Side-chain swaps in a minibinder against an HPt domain-containing protein

The target was an HPt domain-containing protein from unclassified Candidatus Omnitrophota.

Target sequence: MENKKLLVDLAQNSSSLHITPQIYLRILQKAIDQTSQDIKDMESALPISDYPKVQTITHKLIGDYENLRITMLSSLARQMNVMVKAQQDTEKIVLLLNDFVTYFEQLRQFVAKSKTT

Starting minibinder: MSLKEEIDKLVKELKELIKKIDNPEEKNLLKEIINRIFEYRATGKESLEIFINLFKLILRLFQN

The predicted pose of the binder on its target:
Amino acid sequence: MENKKLLVDLAQNSSSLHITPQIYLRILQKAIDQTSQDIKDMESALPISDYPKVQTITHKLIGDYENLRITMLSSLARQMNVMVKAQQDTEKIVLLLNDFVTYFEQLRQFVAKSKTT
Amino acid sequence: MSLKEEIDKLVKELKELIKKIDNPEEKNLLKEIINRIFEYRATGKESLEIFINLFKLILRLFQN
């Protein structure tokens, strides 16, 4: 199985940061909003080989999601960052971005459902 | 320098950011986070490092 399911432990993540789940979700929502634009920027940058832009964005995303304890996203951002620094195979970077988007959309849905509770 | 001094610097930066934010819900969120640091200040070095990293993230997310 490819493990395309994102698992978010809200209680664990917020407790490890010493904040309430409600505070954690509000911070996470702000990060999600910026990540939506970051994804669009990377999708525009990769076809024209603007690797410095992708490197800057992926470096930011690593920090954002490590701090928020969303390790699947930070791990994928790190893999993209390593490949773009090495100026490696754009096609592989695009595949990693597609995986990132898949998990990111699950995160968006998780947060949206958490707000309705 | 010290973790206490770094936290004090970040709290000052966060308070300055709060003055620039127009959204009252975002202002209240940031004020709540500052209050949490004062509640946990006596916990240990590892807890203080968590708040330092959290504050740096918040500064990045809420700056224009």

All structures were modelled, and every effect on binding should be read as a prediction drawn from them rather than a measurement.

Grafting L to T at position 29 and L to W at position 57 onto the starting design improved its predicted grip on the target. On the binder's third helix, L57 had rested against target D64 and L68; the larger tryptophan also reached I27 and N67 and hydrogen-bonded to D64. On the second helix, T29 kept contact with target R26 but left I23. The indole's wider reach plausibly outweighed such losses, which included binder R60's salt bridge to target D64. This mutant became the running best.

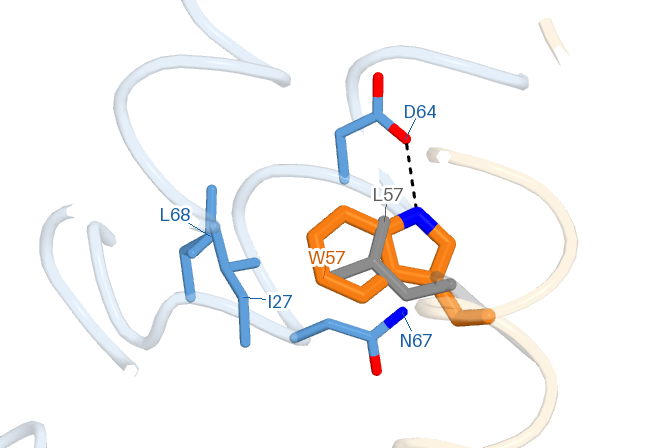
L to W at position 57 beside target I27, D64, N67 and L68, with the old side chain gray, the new one orange and target residues blue. Each close-up shows one of several predicted models, with close polar atoms joined by dashes; the text counts only contacts that most of the models share.

Consider E to Y at position 32, Y to H at 40 and L to S at 61, which together made predicted binding far worse. The original residues had touched target I23, H18, and K30 and A31, respectively. The mutant could not be placed reliably on the target, leaving the cause uncertain, although serine offers little of leucine's nonpolar surface.

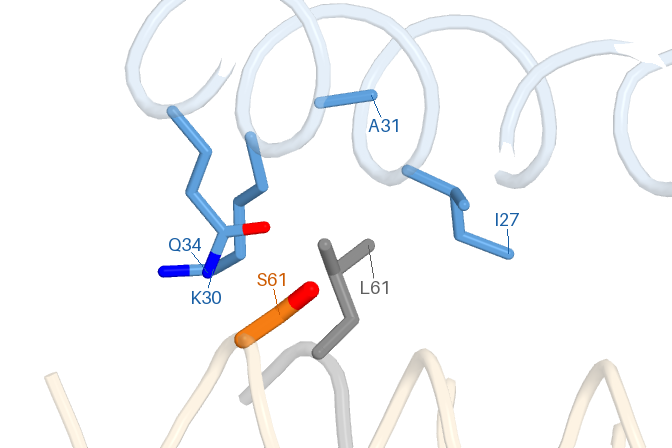
L to S at position 61, with target I27, K30, A31 and Q34.

The form carrying E to D at position 25, Y to I at 40 and F to Q at 55 was predicted to grip far less tightly. The shorter D25 lost the salt bridge to target R26, while I40 still met target H18. F55 had made no steady target contact, so a polar replacement may have disturbed the binder's own packing.

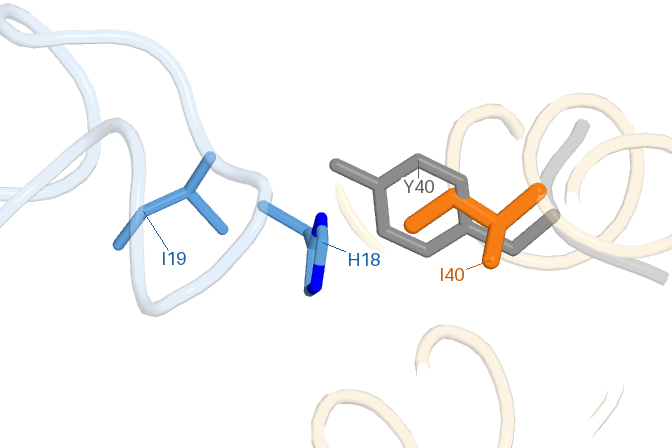
Y to I at position 40, with target H18 and I19.

Here S to I at position 47 and W to Y at 57 were examined, and predicted binding was diminished. I47 gained contact with target H18, though binder Y40 lost it. Y57 still lay against target D64, N67 and L68, but neither reached I27 nor hydrogen-bonded to D64, suggesting that tryptophan suited this site better.

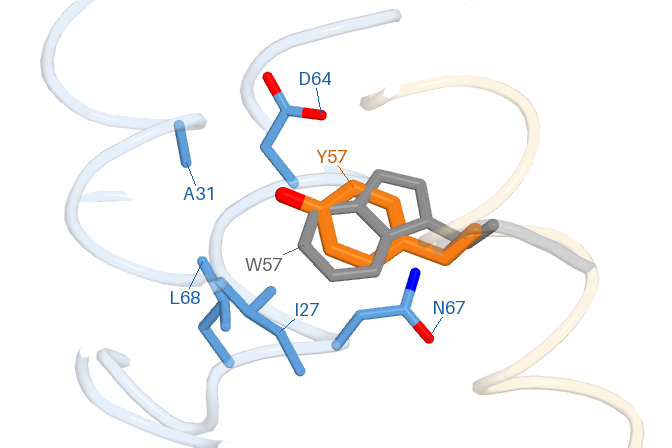
W to Y at position 57, with target I27, A31, D64, N67 and L68.

Taken together, N to H at position 28, Y to R at 40 and F to M at 55 appeared to disfavor binding in the model. R40 stayed against target H18 and added a hydrogen bond to the L17 backbone, while positions 28 and 55 remained off the target. Binder R60 regained target D64 but neared the like charge of target K60, and binder L54 and F62 lost nonpolar contacts, which may have offset the gains.

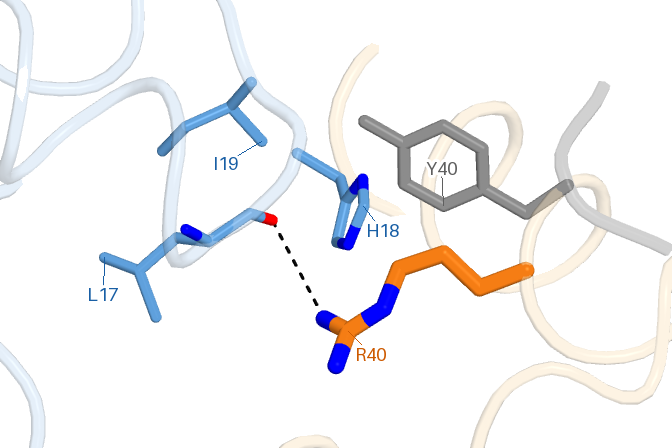
Y to R at position 40, with target L17, H18 and I19.

Predicted binding after E to K at position 32 and I to A at 33 was far weaker. K32 still touched target I23, but reversed a charge near target R26. I33 had grazed target I19, I23 and I27, which alanine no longer reached. Either repulsion or a gap over this hydrophobic patch could have been responsible.

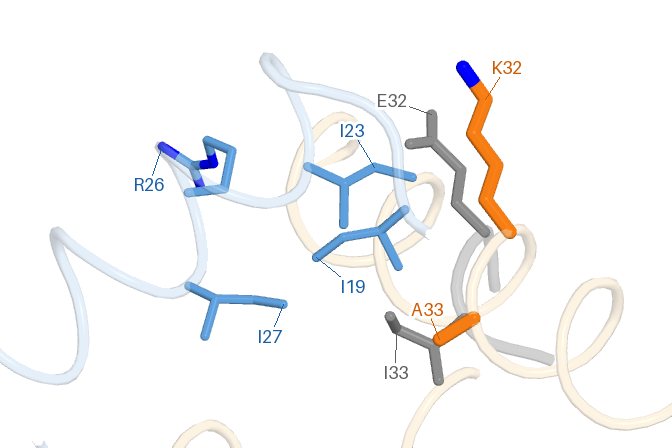
E to K at position 32 and I to A at 33, with target I19, I23, R26 and I27.

Grafting E to T at position 26 and I to K at 58 onto the running best greatly loosened its predicted grip. E26 had formed a salt bridge with target K30, and I58 had covered target I27. No dependable arrangement of the complex emerged, but removing an ion pair and putting a charge against a nonpolar side chain were both plausible costs.

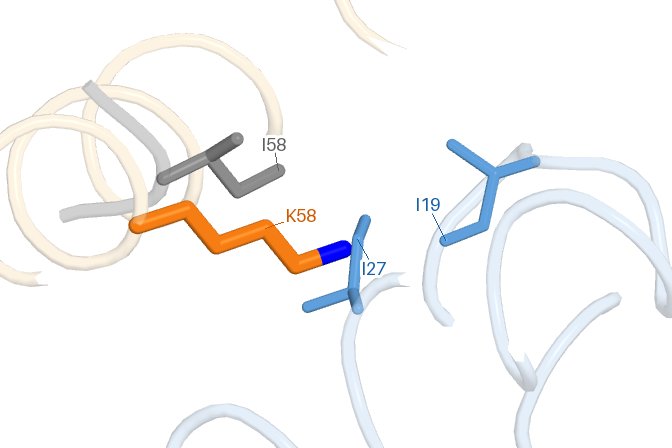
I to K at position 58, superposed on the earlier design's pose, with target I19 and I27.

Consider E to F at position 26 and E to D at 32, which sharply worsened predicted binding. D32 kept target I23 and gained a salt bridge with R26, whereas F26 lost both the packing and the charge pairing with target K30. This again suggested a need for an acid at position 26, though neither swap was tested alone.

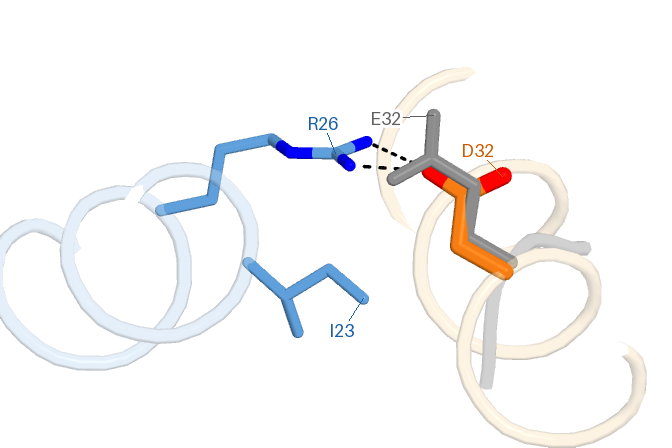
E to D at position 32, with target I23 and R26.

The form with N to D at position 53 and I to L at 58 was predicted to grip more tightly, and became the running best. Both swaps lay on the third helix, where D53 now brushed target N67 and L58 covered target I27 as isoleucine had. Binder I33 settled against target I19, and I50 against L17 and H18, while E32 and L54 lost some packing. A subtle reseating may have helped, but the contacts gave no clear explanation.

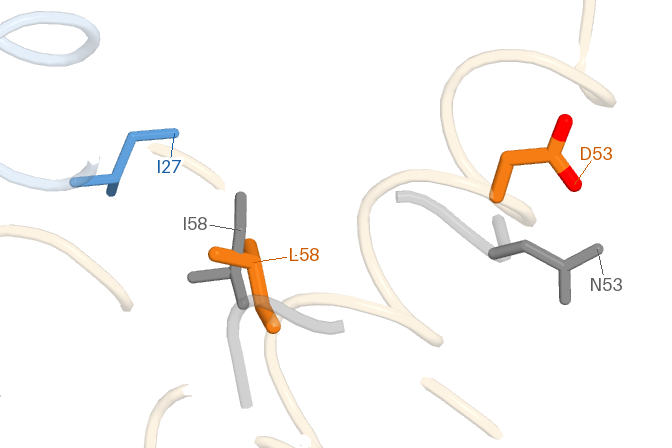
I to L at position 58 and N to D at 53, with target I27.

Here E to Y at position 25, R to I at 36 and Y to A at 40 were examined, and they diminished predicted binding. Y25 lay against target R26 and hydrogen-bonded to it. However, I36 kept only the contact with target I19, losing arginine's hydrogen bond to the H18 backbone, and A40 left H18 altogether. The weaker hold on this target loop probably outweighed the gain.

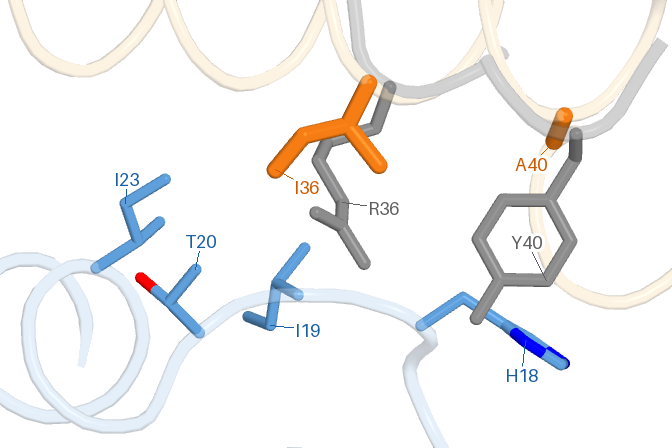
R to I at position 36 and Y to A at 40, with target H18, I19, T20 and I23.

Taken together, E to D at position 26, E to V at 46 and F to Y at 51 appeared to disfavor modelled binding. V46 newly touched target H18, and Y51 retained that contact. D26 preserved the salt bridge to target K30 but no longer lay along it, and binder L58 slipped off target I27. Glutamate's length may therefore have mattered as well as its charge.

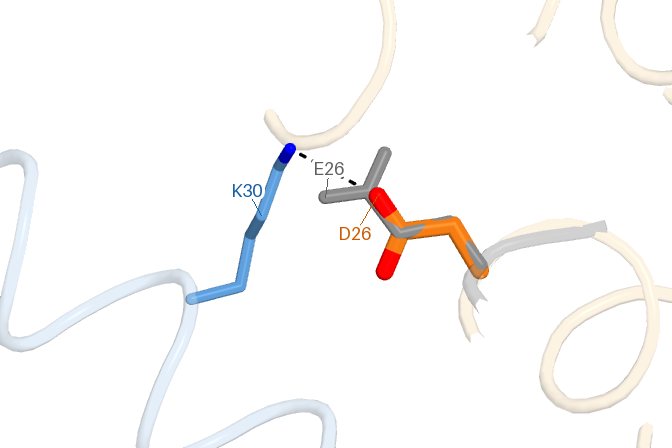
E to D at position 26, with target K30.

Binding after E to D at position 32, R to F at 36 and L to I at 54 was predicted to be much weaker. D32 maintained the salt bridge to target R26, and I54 sat more firmly on target L17. F36 spread across target H18, I19 and T20, but its ring could not replace arginine's hydrogen bond to the backbone. Together with packing lost at binder I33, I50 and F62, this may explain the decline.

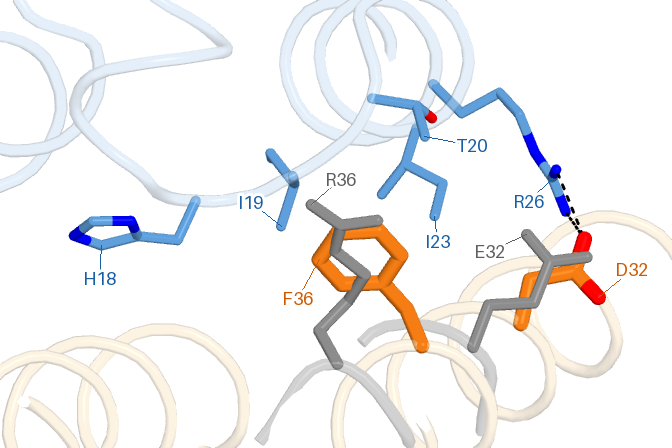
R to F at position 36 and E to D at 32, with target H18, I19, T20, I23 and R26.

Grafting I to V at position 50 and L to N at 61 onto the running best severely loosened its predicted grip. I50 had covered target L17 and H18, while L61 had met K30 and A31 and made a backbone hydrogen bond with Q34. As with serine at 61, the model found no reliable placement, hinting that a small polar residue was unsuitable there.

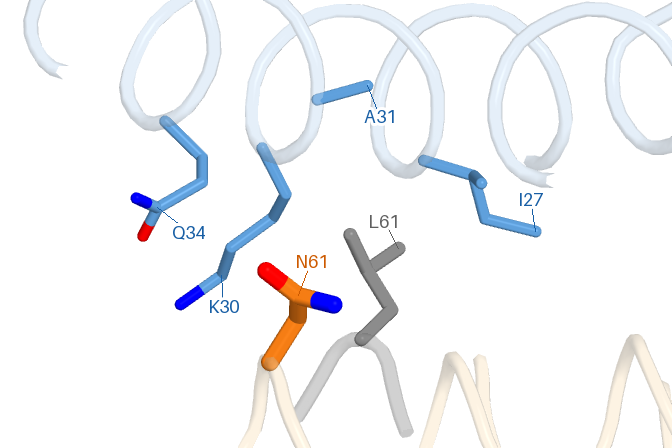
L to N at position 61, with target I27, K30, A31 and Q34.

Consider E to K at position 46 and I to E at 50, which left predicted binding far worse. K46 reached target H18, but E50 gave up isoleucine's contacts with both L17 and H18. A carboxylate was probably a poor partner for the target leucine.

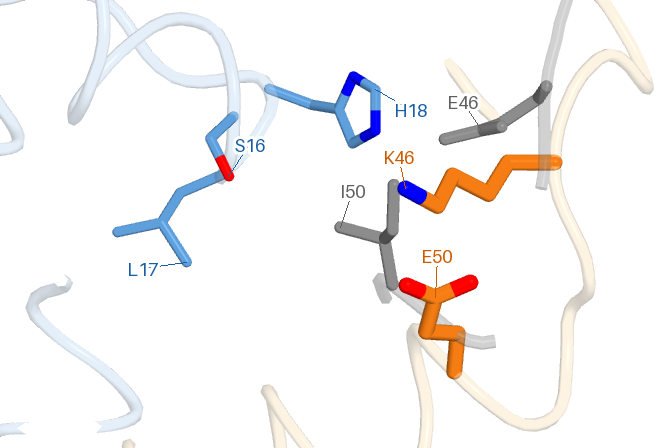
I to E at position 50 and E to K at 46, with target S16, L17 and H18.

The form bearing L to W at position 54, L to Y at 61 and F to Y at 62 was predicted to grip much less tightly. W54 extended to target I27 and N67, and Y61 hydrogen-bonded to target Q34 and the A31 backbone. Yet Y62 kept target K30 while losing I27, and binder E26, I33 and I50 all lost packing. The added bulk may have pushed the helices out of position.

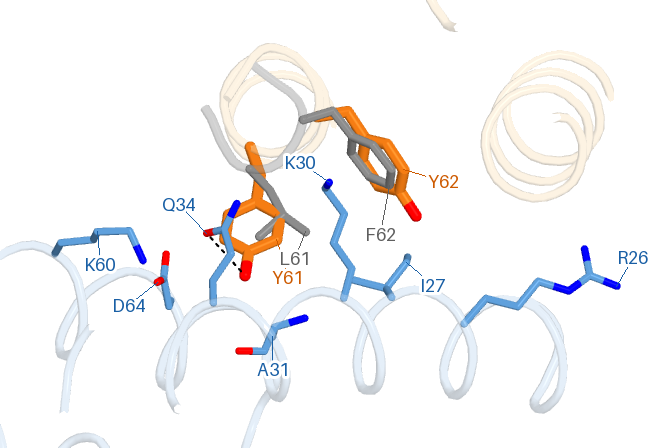
L to Y at position 61 and F to Y at 62, with target R26, I27, K30, A31, Q34, K60 and D64.

Here P to E at position 24, R to Q at 36 and F to Y at 62 were examined. Predicted binding was enhanced, and the mutant became the running best. On the second helix, Q36 exchanged arginine's contacts with target H18 and I19 for packing against T20 and hydrogen bonds to its side chain and backbone, a natural role for an amide. Position 24 stayed off the target. Y62 held both target I27 and K30, suggesting that the preceding mutant had suffered from its other swaps or their combination.

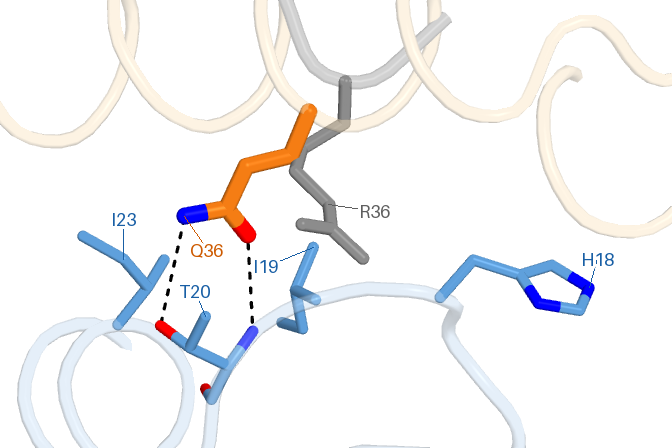
R to Q at position 36, with target H18, I19, T20 and I23.

Taken together, I to A at position 7 and E to L at 32 appeared to disfavor modelled binding strongly. L32 touched target I23 as glutamate had, but removed an acid near R26, and binder I33, F51 and Y62 each lost packing. Position 7, on the first helix, never touched the target, so alanine may instead have weakened the binder's core.

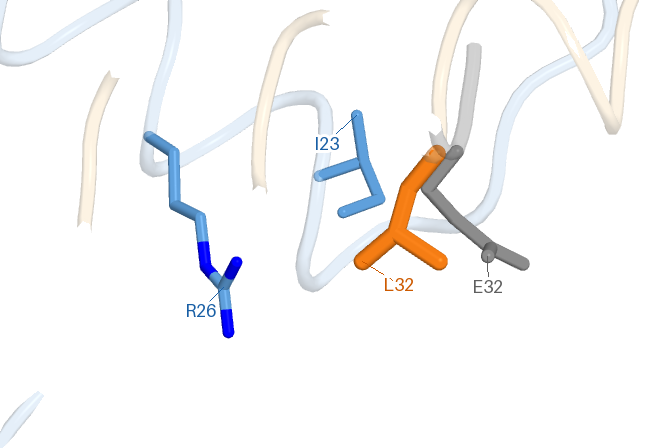
E to L at position 32, with target I23 and R26.

The best design overall carried E24, T29, Q36, D53, W57, L58 and Y62. It was predicted to bind far better than the starting design, with a confidently modelled interface.

Final minibinder: MSLKEEIDKLVKELKELIKKIDNEEEKNTLKEIINQIFEYRATGKESLEIFIDLFKWLLRLYQN

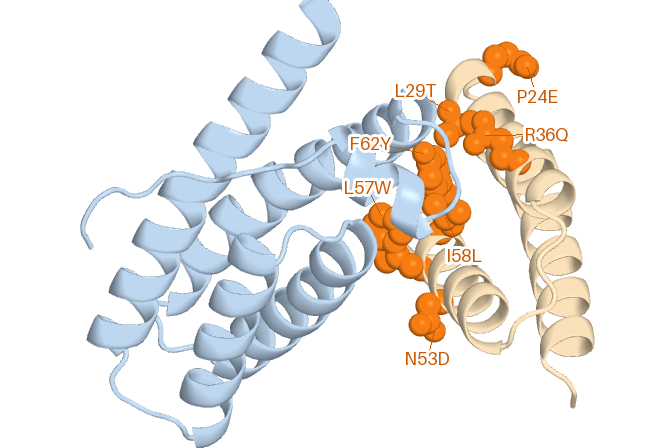
The final complex, with the target pale blue, the binder pale orange and side chains that differ from the start as orange spheres.

Although no swap was tested alone, the predictions favored a nonpolar center on the binder, with I33 against target I19 and I23, and L58 and an aromatic residue at 62 against target I27. Beside it, they favored tryptophan at 57, spanning target I27, D64, N67 and L68, and leucine at 61 against target K30 and A31. Glutamates at binder positions 25 and 26 paired with target R26 and K30, and every mutant that replaced binder E32 fared far worse. The target loop was best met by a hydrogen-bonding side chain at 36, such as glutamine, with binder Y40 and F51 on target H18 and I50 on neighboring L17. The predictions argued against charges at binder positions 50 and 58, small polar residues at 61, truncation at 33 or 40, and simultaneous enlargement at 54 and 61, even where it created new contacts.